The target is a virion structural protein.

Target sequence: MTFSVSKYKEKAPQIEAVEFRDMADAGLLANFAKAESFNAHVPNGELTLFLTASRFITLSVSDVLIKNGEEVSVMKGEDFYKQYEPA

Starting nanobody, numbered sequentially along the chain: EVQLVESGGGVVQPGRSLRLSCAASGFTLSSHVMHWVRQAPGKGLEWIGNIREGGIKLYNPSLKSLVTISRDDSTNTLYLQMNSLRAEDTAIYYCARTDSYIKEVLVGDMEYWGKGTLVTVSS

The predicted pose of the binder on its target:
């Protein structure tokens, strides 16, 4: 039996993400977020996902919808691609 | 100083309509996002809808057919019209303001709230 010390590194967190590019994807984005419903405001390119009776998220075109485990959030696309890379 | 004062609550019979008012001072309503929120006895906060710059409105899909939000910019007053009231619409109704450009809204974290007005729907 040999005593040894091993080095470990913490696994990088993995998130799932999808960019809002087209209002035609509204239903797919809602399903990804497990939203109860959604509202599409086509003239402004805005998609609102109703997560609960007390919580909602509004995306503009080019925003990225992020899912980390059960937590859903939104980030501007420019900021997202500076911080994240494909796995 | 930002102040929001709701009024127009009271006891109403089921099936009737009621209009609530929210008088705002210390800011211009039309330049901000204004919300209506309610809390039924023993329940959590429920978002009703909002109105923002340009008169753009968004409603809770469960309530969309029953409510209308409007504002009068000349009196700086926000309104909630409620129709076909039911016992489950009994709640304290609040108006609230968020600062513009918030993409994620959690109702309990809104920055400015009125004190609320009680609506009781009783048969």
């Amino acid at each position: 039996m040999t005593f040894s010390v091993s080095k470990y590194k913490e696994k990088a967190p993995q998130i799932e993400a999808v960019e809002f590019r087209d209002m035609a994807d509204a239903g797919l984005l809602a399903n990804f977020a497990k939203a109860e419903s959604f509202n599409a405001h086509v003239p402004n390119g805005e998609l609102t996902l109703f997560l609960t009776a007390s919580r909602f998220i509004t995306l503009s075109v080019s925003d990225v919808l992020i899912k980390n485990g059960e937590e859903v959030s939104v980030m501007k696309g420019e900021d997202f691609y500076k911080q994240y890379e494909p796995a | 100083e930002v102040q929001l004062v709701e009024s127009g609550g009271g006891v109403v019979q089921p099936g009737r309509s009621l209009r609530l008012s929210c008088a705002a001072s210390g800011f211009t309503l039309s330049s901000h996002v204004m919300h209506w929120v309610r809390q039924a006895p023993g329940k959590g906060l429920e978002w009703i809808g909002n109105i923002r710059e340009g008169g753009i409105k968004l409603y809770n899909p469960s309530l969309k057919s029953l409510v209308t939000i409007s504002r009068d910019d000349s009196t700086n007053t926000l309104y909630l019209q409620m129709n076909s009231l039911r016992a489950e619409d009994t709640a304290i109704y609040y108006c609230a303001r968020t600062d513009s450009y918030i993409k994620e809204v959690l109702v309990g974290d809104m920055e400015y709230w009125g004190k609320g007005t009680l609506v009781t729907v009783s048969s």

All structures here are computed, and each mutation's effect is inferred from the predicted interface rather than measured.

## Position 35 in CDR1

The nanobody mutant p.His35Arg comes out far behind the starting design in the prediction. His35 only grazes the target's Phe56, and with arginine there the model finds no convincing complex. A long, charged side chain may be hard to fit beside that aromatic ring. The starting design remains the current lead.

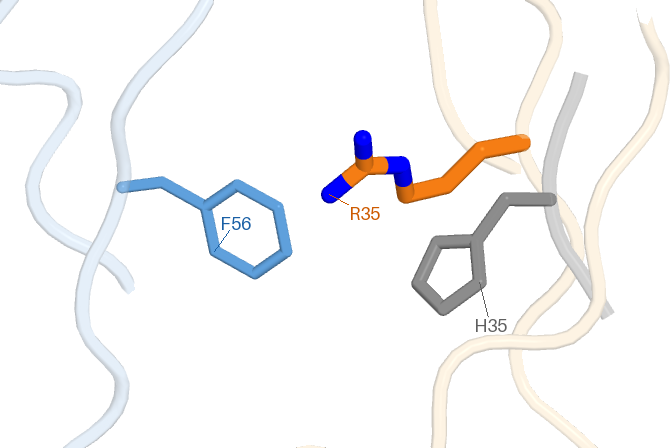
The p.His35Arg mutation beside Phe56, with the old side chain in gray, the new one in orange and the target in blue. Only one of the repeated predictions is pictured each time, with dashes for its possible hydrogen bonds; the discussion ignores those that don't recur across predictions.

## Positions 56 and 105

By the model, p.Ile56Ala/p.Val105Trp is much less likely to bind. Ile56 in CDR2 brushes the target's His41 and Asn44, while Val105 in CDR3 rests against target Phe56, their backbones joined by a hydrogen bond. The mutant cannot be placed reliably. Tryptophan could crowd that backbone pairing, though either mutation might be responsible.

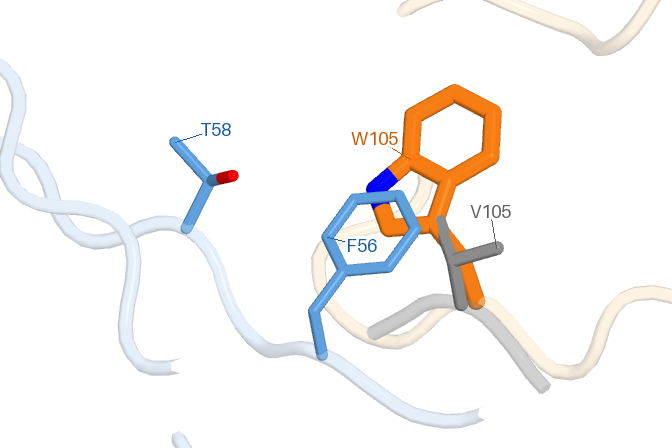
The p.Val105Trp mutation with target Phe56 and Thr58.

## Polar residues at 59 and 107

The calculation strongly disfavors p.Tyr59Asn/p.Val107Thr. In the current lead, CDR2's Tyr59 lightly touches target Phe50, and CDR3's Val107 meets target Ser54 through both packing and a backbone hydrogen bond. Both replacements reduce nonpolar surface, but with no dependable structure for the mutant, the cause is uncertain.

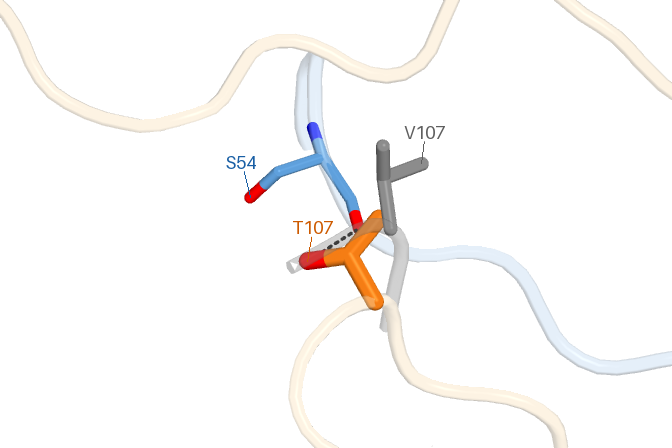
The p.Val107Thr mutation next to target Ser54.

## The charges at 52 and 104

Next, p.Arg52Lys/p.Glu104Arg is predicted to destabilize the complex severely. Arg52 in CDR2 forms a salt bridge with target Glu46. Glu104 in CDR3 forms another with target Arg55, lies against Ile57, Ser73 and Val74, and hydrogen-bonds to the Val74 backbone.

The mutant has no well-defined binding position. Lysine keeps the charge at 52 with a shorter reach, whereas arginine at 104 would put like charges together, plausibly the bigger disruption.

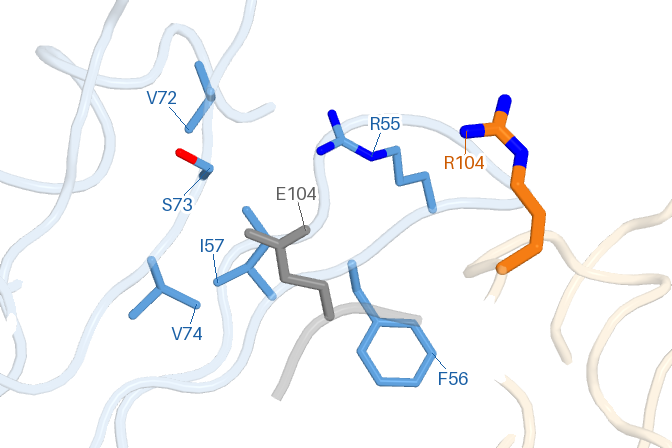
The p.Glu104Arg mutation, overlaid on the current lead's pose, among target residues including Arg55, Ile57, Ser73 and Val74.

## Rings at 59 and 107

The mutant p.Tyr59Trp/p.Val107Pro falls far behind in the prediction. The model no longer settles on a complex, so the old contacts with target Phe50 and Ser54 cannot be followed. Proline lacks an amide hydrogen and restricts the backbone, which could upset the pairing with Ser54. The bulkier ring at 59 may also contribute.

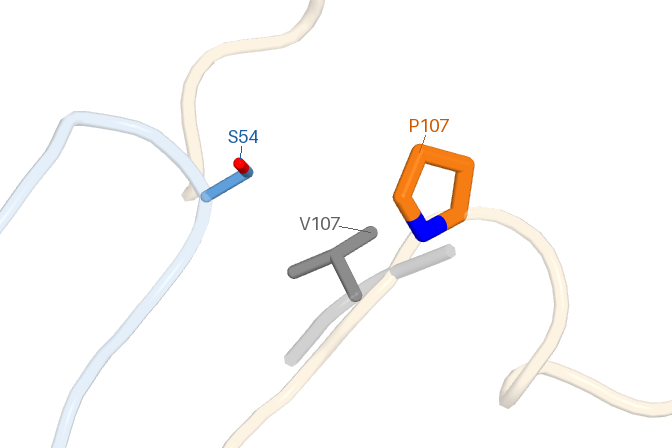
The p.Val107Pro mutation beside target Ser54.

## Positions 56 and 106

With p.Ile56Leu/p.Leu106Asp, the nanobody is much more likely to bind, by the model. Leu56 settles against target His41, which isoleucine only skimmed, and the binder's Leu58 gains contact with target Phe56. In CDR3, Asp106 lies against target Arg55 as leucine did.

Leucine's shape may fit the histidine better, and an acid should suit the positive arginine, although no salt bridge appears from Asp106. This mutant cannot separate the two effects. Both mutations carry forward into the current lead.

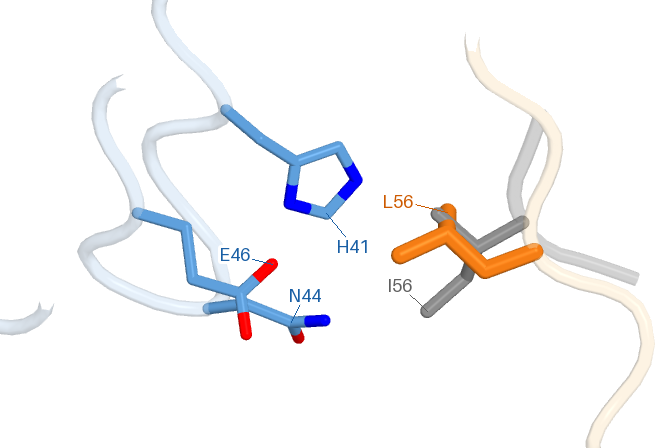
The p.Ile56Leu mutation with target His41, Asn44 and Glu46.

## Threonine at 107

On its own, p.Val107Thr comes out behind the current lead in the prediction. Threonine preserves both the backbone hydrogen bond and the packing with target Ser54, so the contacts do not explain the drop. Since the two side chains are nearly the same shape, the site may prefer a methyl group to a hydroxyl.

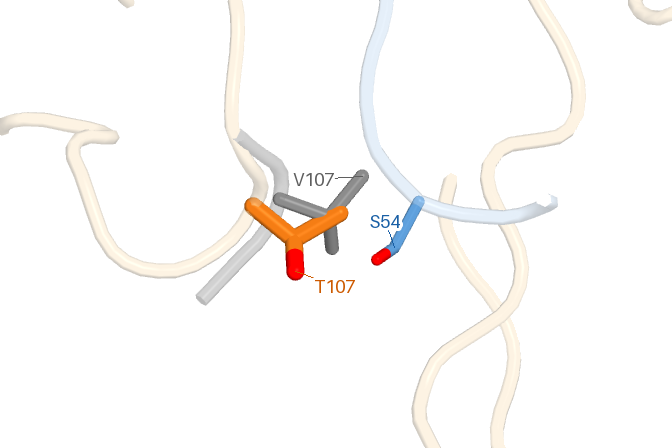
Target Ser54 alongside the p.Val107Thr mutation.

## Tryptophan at 105

The single mutation p.Val105Trp is heavily disfavored by the calculation. Valine sat against target Phe56 and paired with its backbone, while tryptophan leaves the model without a credible arrangement. This mutation is therefore damaging even without alanine at 56, perhaps because its large ring system fits poorly where the backbones run so close.

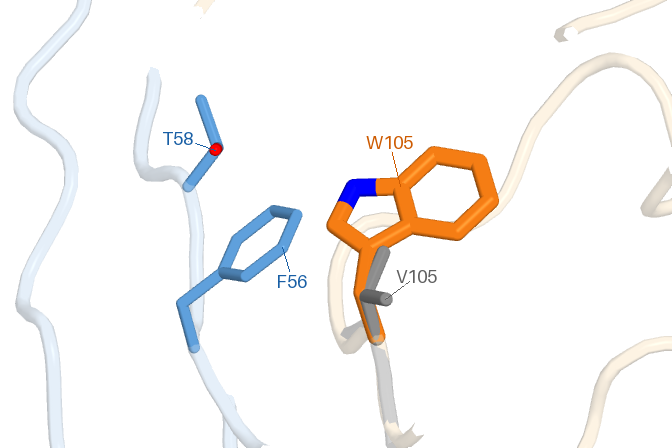
The p.Val105Trp mutation near target Phe56 and Thr58.

## Tyrosine at 105

A different aromatic, p.Val105Tyr, is predicted to destabilize the complex greatly. Tyr105 still touches target Phe56 and keeps the backbone hydrogen bond, so no lost contact accounts for the result. Valine is compact and readily adopts an extended backbone, which may be what pairing with this target strand requires.

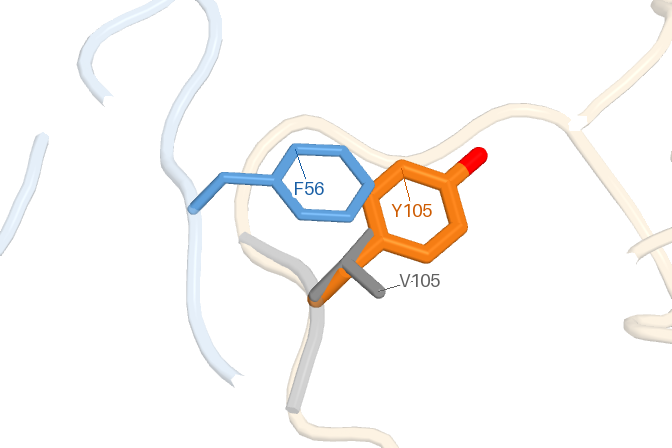
The p.Val105Tyr mutation against target Phe56.

## Amides at 101 and 105

The model rates p.Tyr101Asn/p.Val105Gln as less likely to bind. Tyr101 in CDR3 leans on target Thr58 and hydrogen-bonds to it, whereas Asn101 makes no lasting contact. Gln105 retains valine's interactions with target Phe56. Nearby, the binder's Lys103 loses a hydrogen bond to target Ser60 and gains contact with Lys76. Losing the ring at 101 is a plausible cost, but glutamine may share the blame.

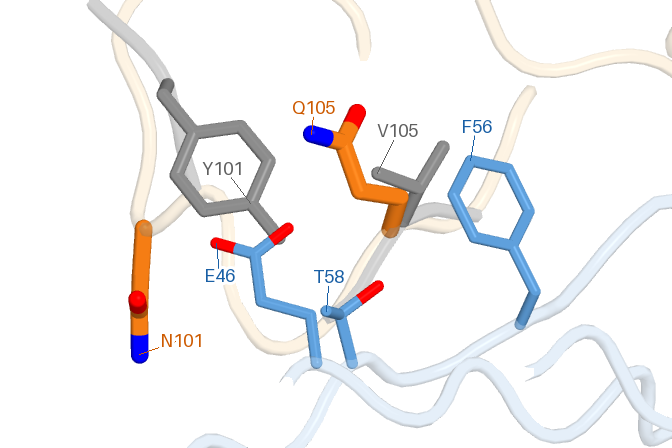
The p.Tyr101Asn/p.Val105Gln mutations with target Glu46, Phe56 and Thr58.

## Phenylalanine at 101

Removing a hydroxyl with p.Tyr101Phe puts the design ahead in the prediction. The ring still rests on target Thr58, though the hydrogen bond is gone and the binder's Leu58 loses contact with target Phe56. This suggests that the ring is the useful part, and that the hydroxyl's bond may not repay the cost of shedding water. Phe101 joins the current lead.

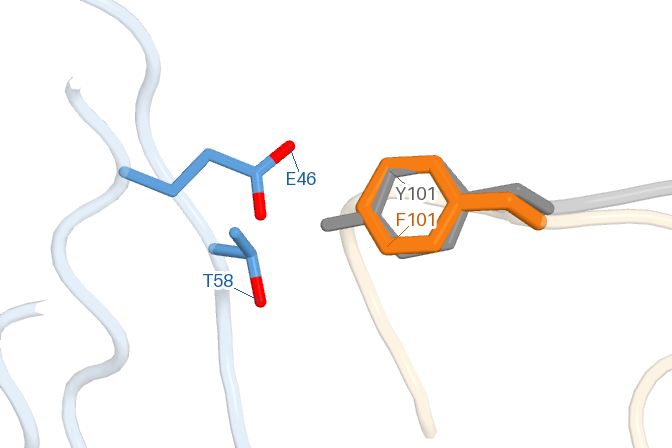
The p.Tyr101Phe mutation with target Glu46 and Thr58.

## Positions 52 and 58

The pair p.Arg52Gln/p.Leu58Val makes binding far less likely, by the model. Arg52 had its salt bridge to target Glu46, and Leu58 in CDR2 lay across target Asn39, Thr48 and Phe50. No trustworthy complex emerges for the mutant. Glutamine removes the charge and valine shortens the reach, and either could undermine CDR2's hold.

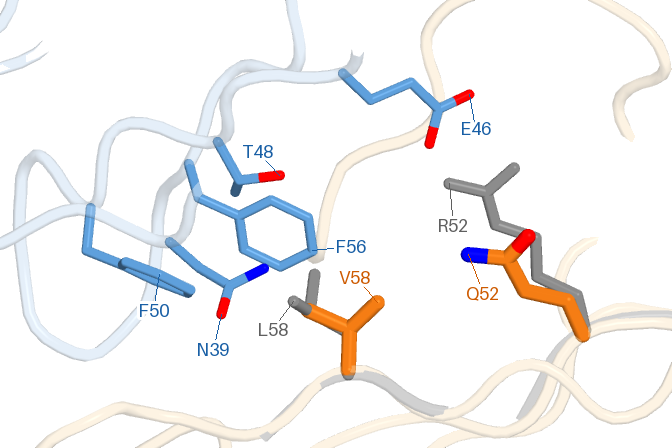
The p.Arg52Gln/p.Leu58Val mutations, overlaid on the current lead's pose, with target Asn39, Glu46, Thr48, Phe50 and Phe56.

## Glutamate at 58

The mutant p.Leu58Glu comes out about level with the current lead in the prediction. Glutamate keeps leucine's packing partners, adds target His41, and hydrogen-bonds to Asn39, His41 and Thr48. The binder's Tyr59 backbone also bonds to target Asn39.

Meanwhile, binder Leu56 loses its contact with His41, and the salt bridge to target Arg55 passes from Glu104 to Asp106. The new bonds may just offset these shifts and the cost of partly burying a charge. Leu58 stays.

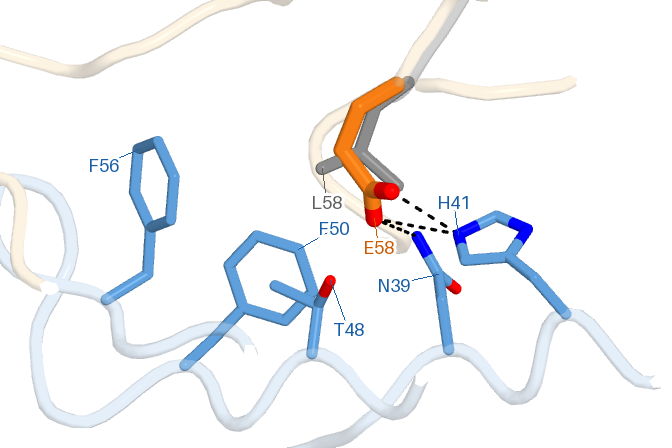
The p.Leu58Glu mutation among target Asn39, His41, Thr48, Phe50 and Phe56.

## Serine at 106

The calculation disfavors p.Asp106Ser. In the current lead, Asp106 makes only glancing contact with target Ser54 and Arg55, and serine does the same. The difference may be electrostatic, since a negative charge can attract a nearby arginine without close contact.

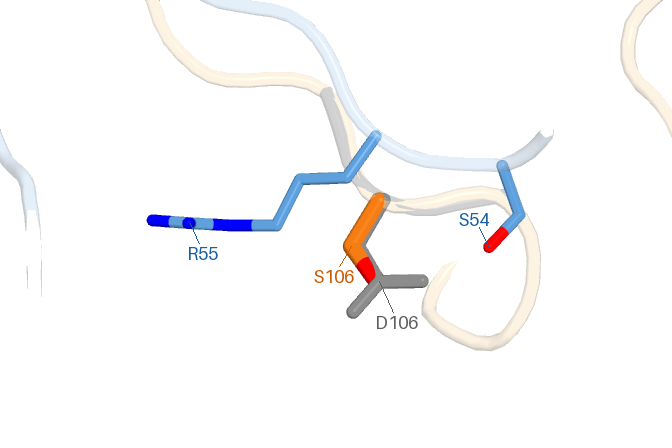
The p.Asp106Ser mutation near target Ser54 and Arg55.

## Positions 59 and 106

Combining p.Tyr59Val/p.Asp106Tyr is predicted to destabilize the complex. Val59 stays at the fringe of target Phe50, as tyrosine did. Tyr106 lies against target Arg55 and hydrogen-bonds to it, so added contact is no guarantee of a better design. The result fits a preference for negative charge at 106, though the mutation at 59 could also matter.

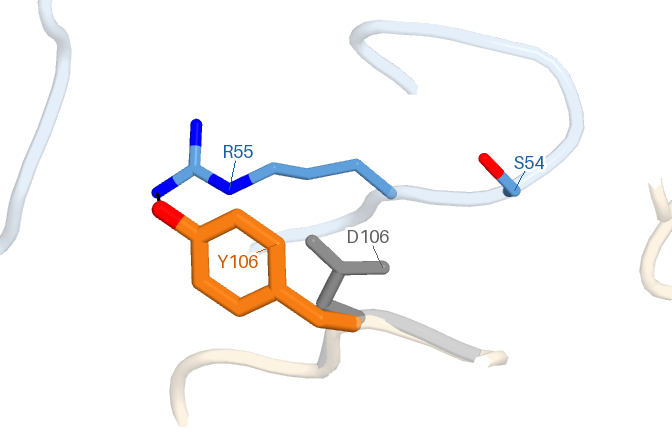
The p.Asp106Tyr mutation with target Ser54 and Arg55.

## Positions 56 and 58

In the prediction, p.Leu56Phe/p.Leu58Ile trails by a wide margin. The new phenylalanine reaches target Asn44 as well as His41, but Ile58 loses Asn39 while keeping Thr48 and Phe50. Farther off, the binder's framework Glu46 parts from target Ala53, and Phe101 from target Thr58. Reshaping these two CDR2 side chains may shift how the whole nanobody sits.

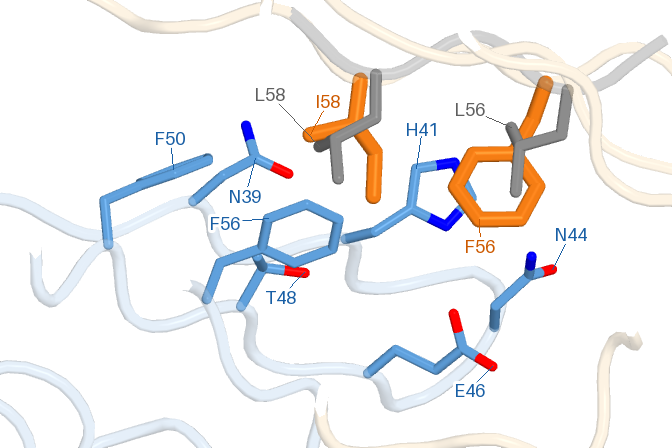
The p.Leu56Phe/p.Leu58Ile mutations with target residues including Asn39, His41, Asn44, Thr48 and Phe50.

## Threonine at 102

The CDR3 mutation p.Ile102Thr is favored by the calculation. Neither residue makes a persistent contact with the target, so the interface offers no direct explanation. Threonine keeps a branched shape while being more polar, which might suit solvent exposure or the loop's conformation. Thr102 is carried into the current lead.

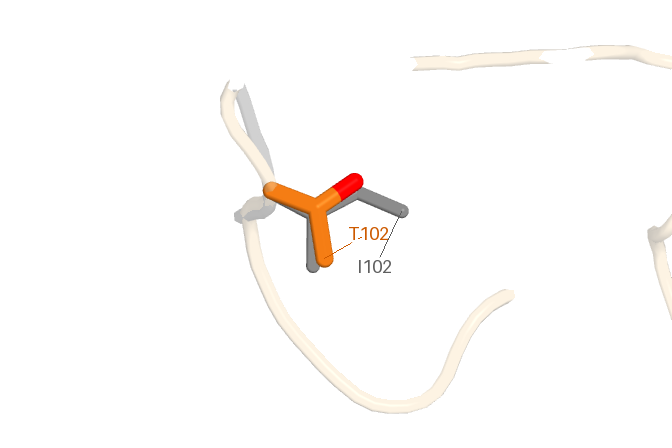
The p.Ile102Thr mutation, with no target residue close enough to show.

## Isoleucine at 56

Restoring the starting residue with p.Leu56Ile leaves the nanobody less likely to bind, by the model. Leucine's packing against target His41 gives way to a faint touch on His41 and Asn44. This isolates a benefit of Leu56, probably one of shape: the two residues are isomers, but leucine branches farther from the backbone.

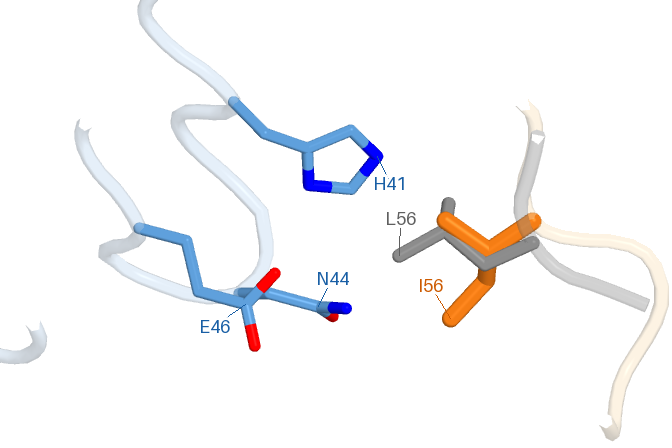
The p.Leu56Ile mutation beside target His41, Asn44 and Glu46.

## Revisiting 105

Made in the current lead, p.Val105Trp comes out far behind in the prediction. This time the model does place the nanobody, with Trp105 touching target Phe56 and the backbone hydrogen bond intact. As with tyrosine, the contacts leave the penalty unexplained, though a poor fit for large rings would account for both. Val105 stays.

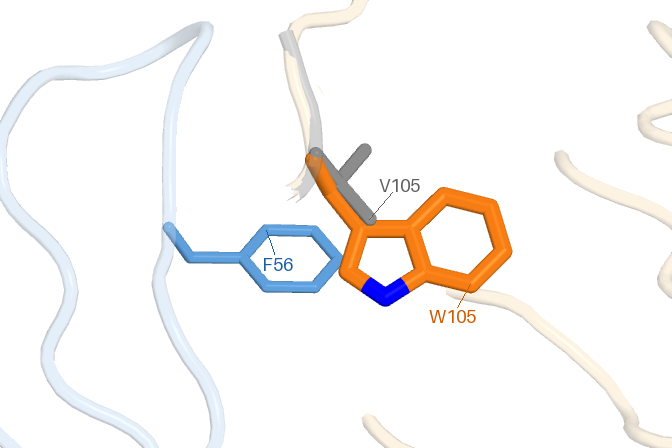
The p.Val105Trp mutation against target Phe56.

## What this target wants

The best design overall carries p.Ile56Leu/p.Tyr101Phe/p.Ile102Thr/p.Leu106Asp. It has a confidently predicted interface and, by the model, is much more likely to bind than the starting nanobody.

Final sequence: EVQLVESGGGVVQPGRSLRLSCAASGFTLSSHVMHWVRQAPGKGLEWIGNIREGGLKLYNPSLKSLVTISRDDSTNTLYLQMNSLRAEDTAIYYCARTDSFTKEVDVGDMEYWGKGTLVTVSS

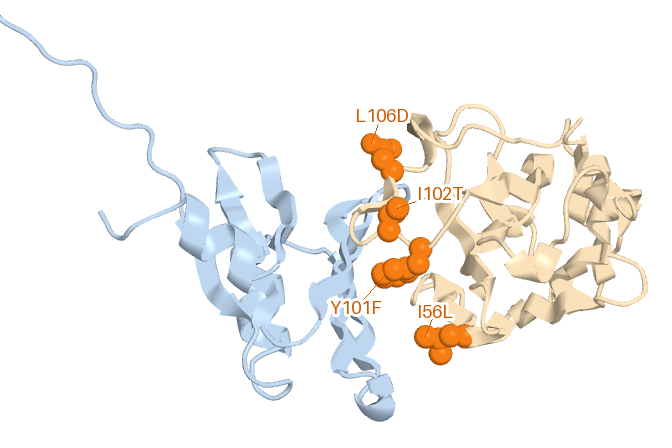
The final complex, with the target in pale blue, the binder in pale orange and side chains that differ from the start as orange spheres.

The predictions favor a CDR3 that runs along the target's backbone, with Lys103, Val105 and Val107 hydrogen-bonded to target Thr58, Phe56 and Ser54, respectively. Valine is preferred over every alternative tried at 105 and 107. Complementary charges surround this pairing: binder Arg52 meets target Glu46, Lys103 meets Asp63, and Glu104 meets Arg55, with an aspartate favored nearby at 106. Phenylalanine suits position 101, and threonine helps at 102 without a steady target contact.

In CDR2, the calculation favors leucine at 56 against target His41, and either leucine or glutamate at 58 across target Asn39, Thr48 and Phe50. The framework adds Trp47 against target Phe50 and Phe56, and Pro61 against Ser37 and Phe50, though neither was varied.

The clearest things to avoid, by the model, are large aromatics at 105 and arginine at 35, followed by threonine at 107, serine at 106 and isoleucine at 56. Replacing the salt-bridging residues at 52 and 104, or using valine or isoleucine at 58 or proline at 107, also looks risky, but that evidence comes only from paired mutations.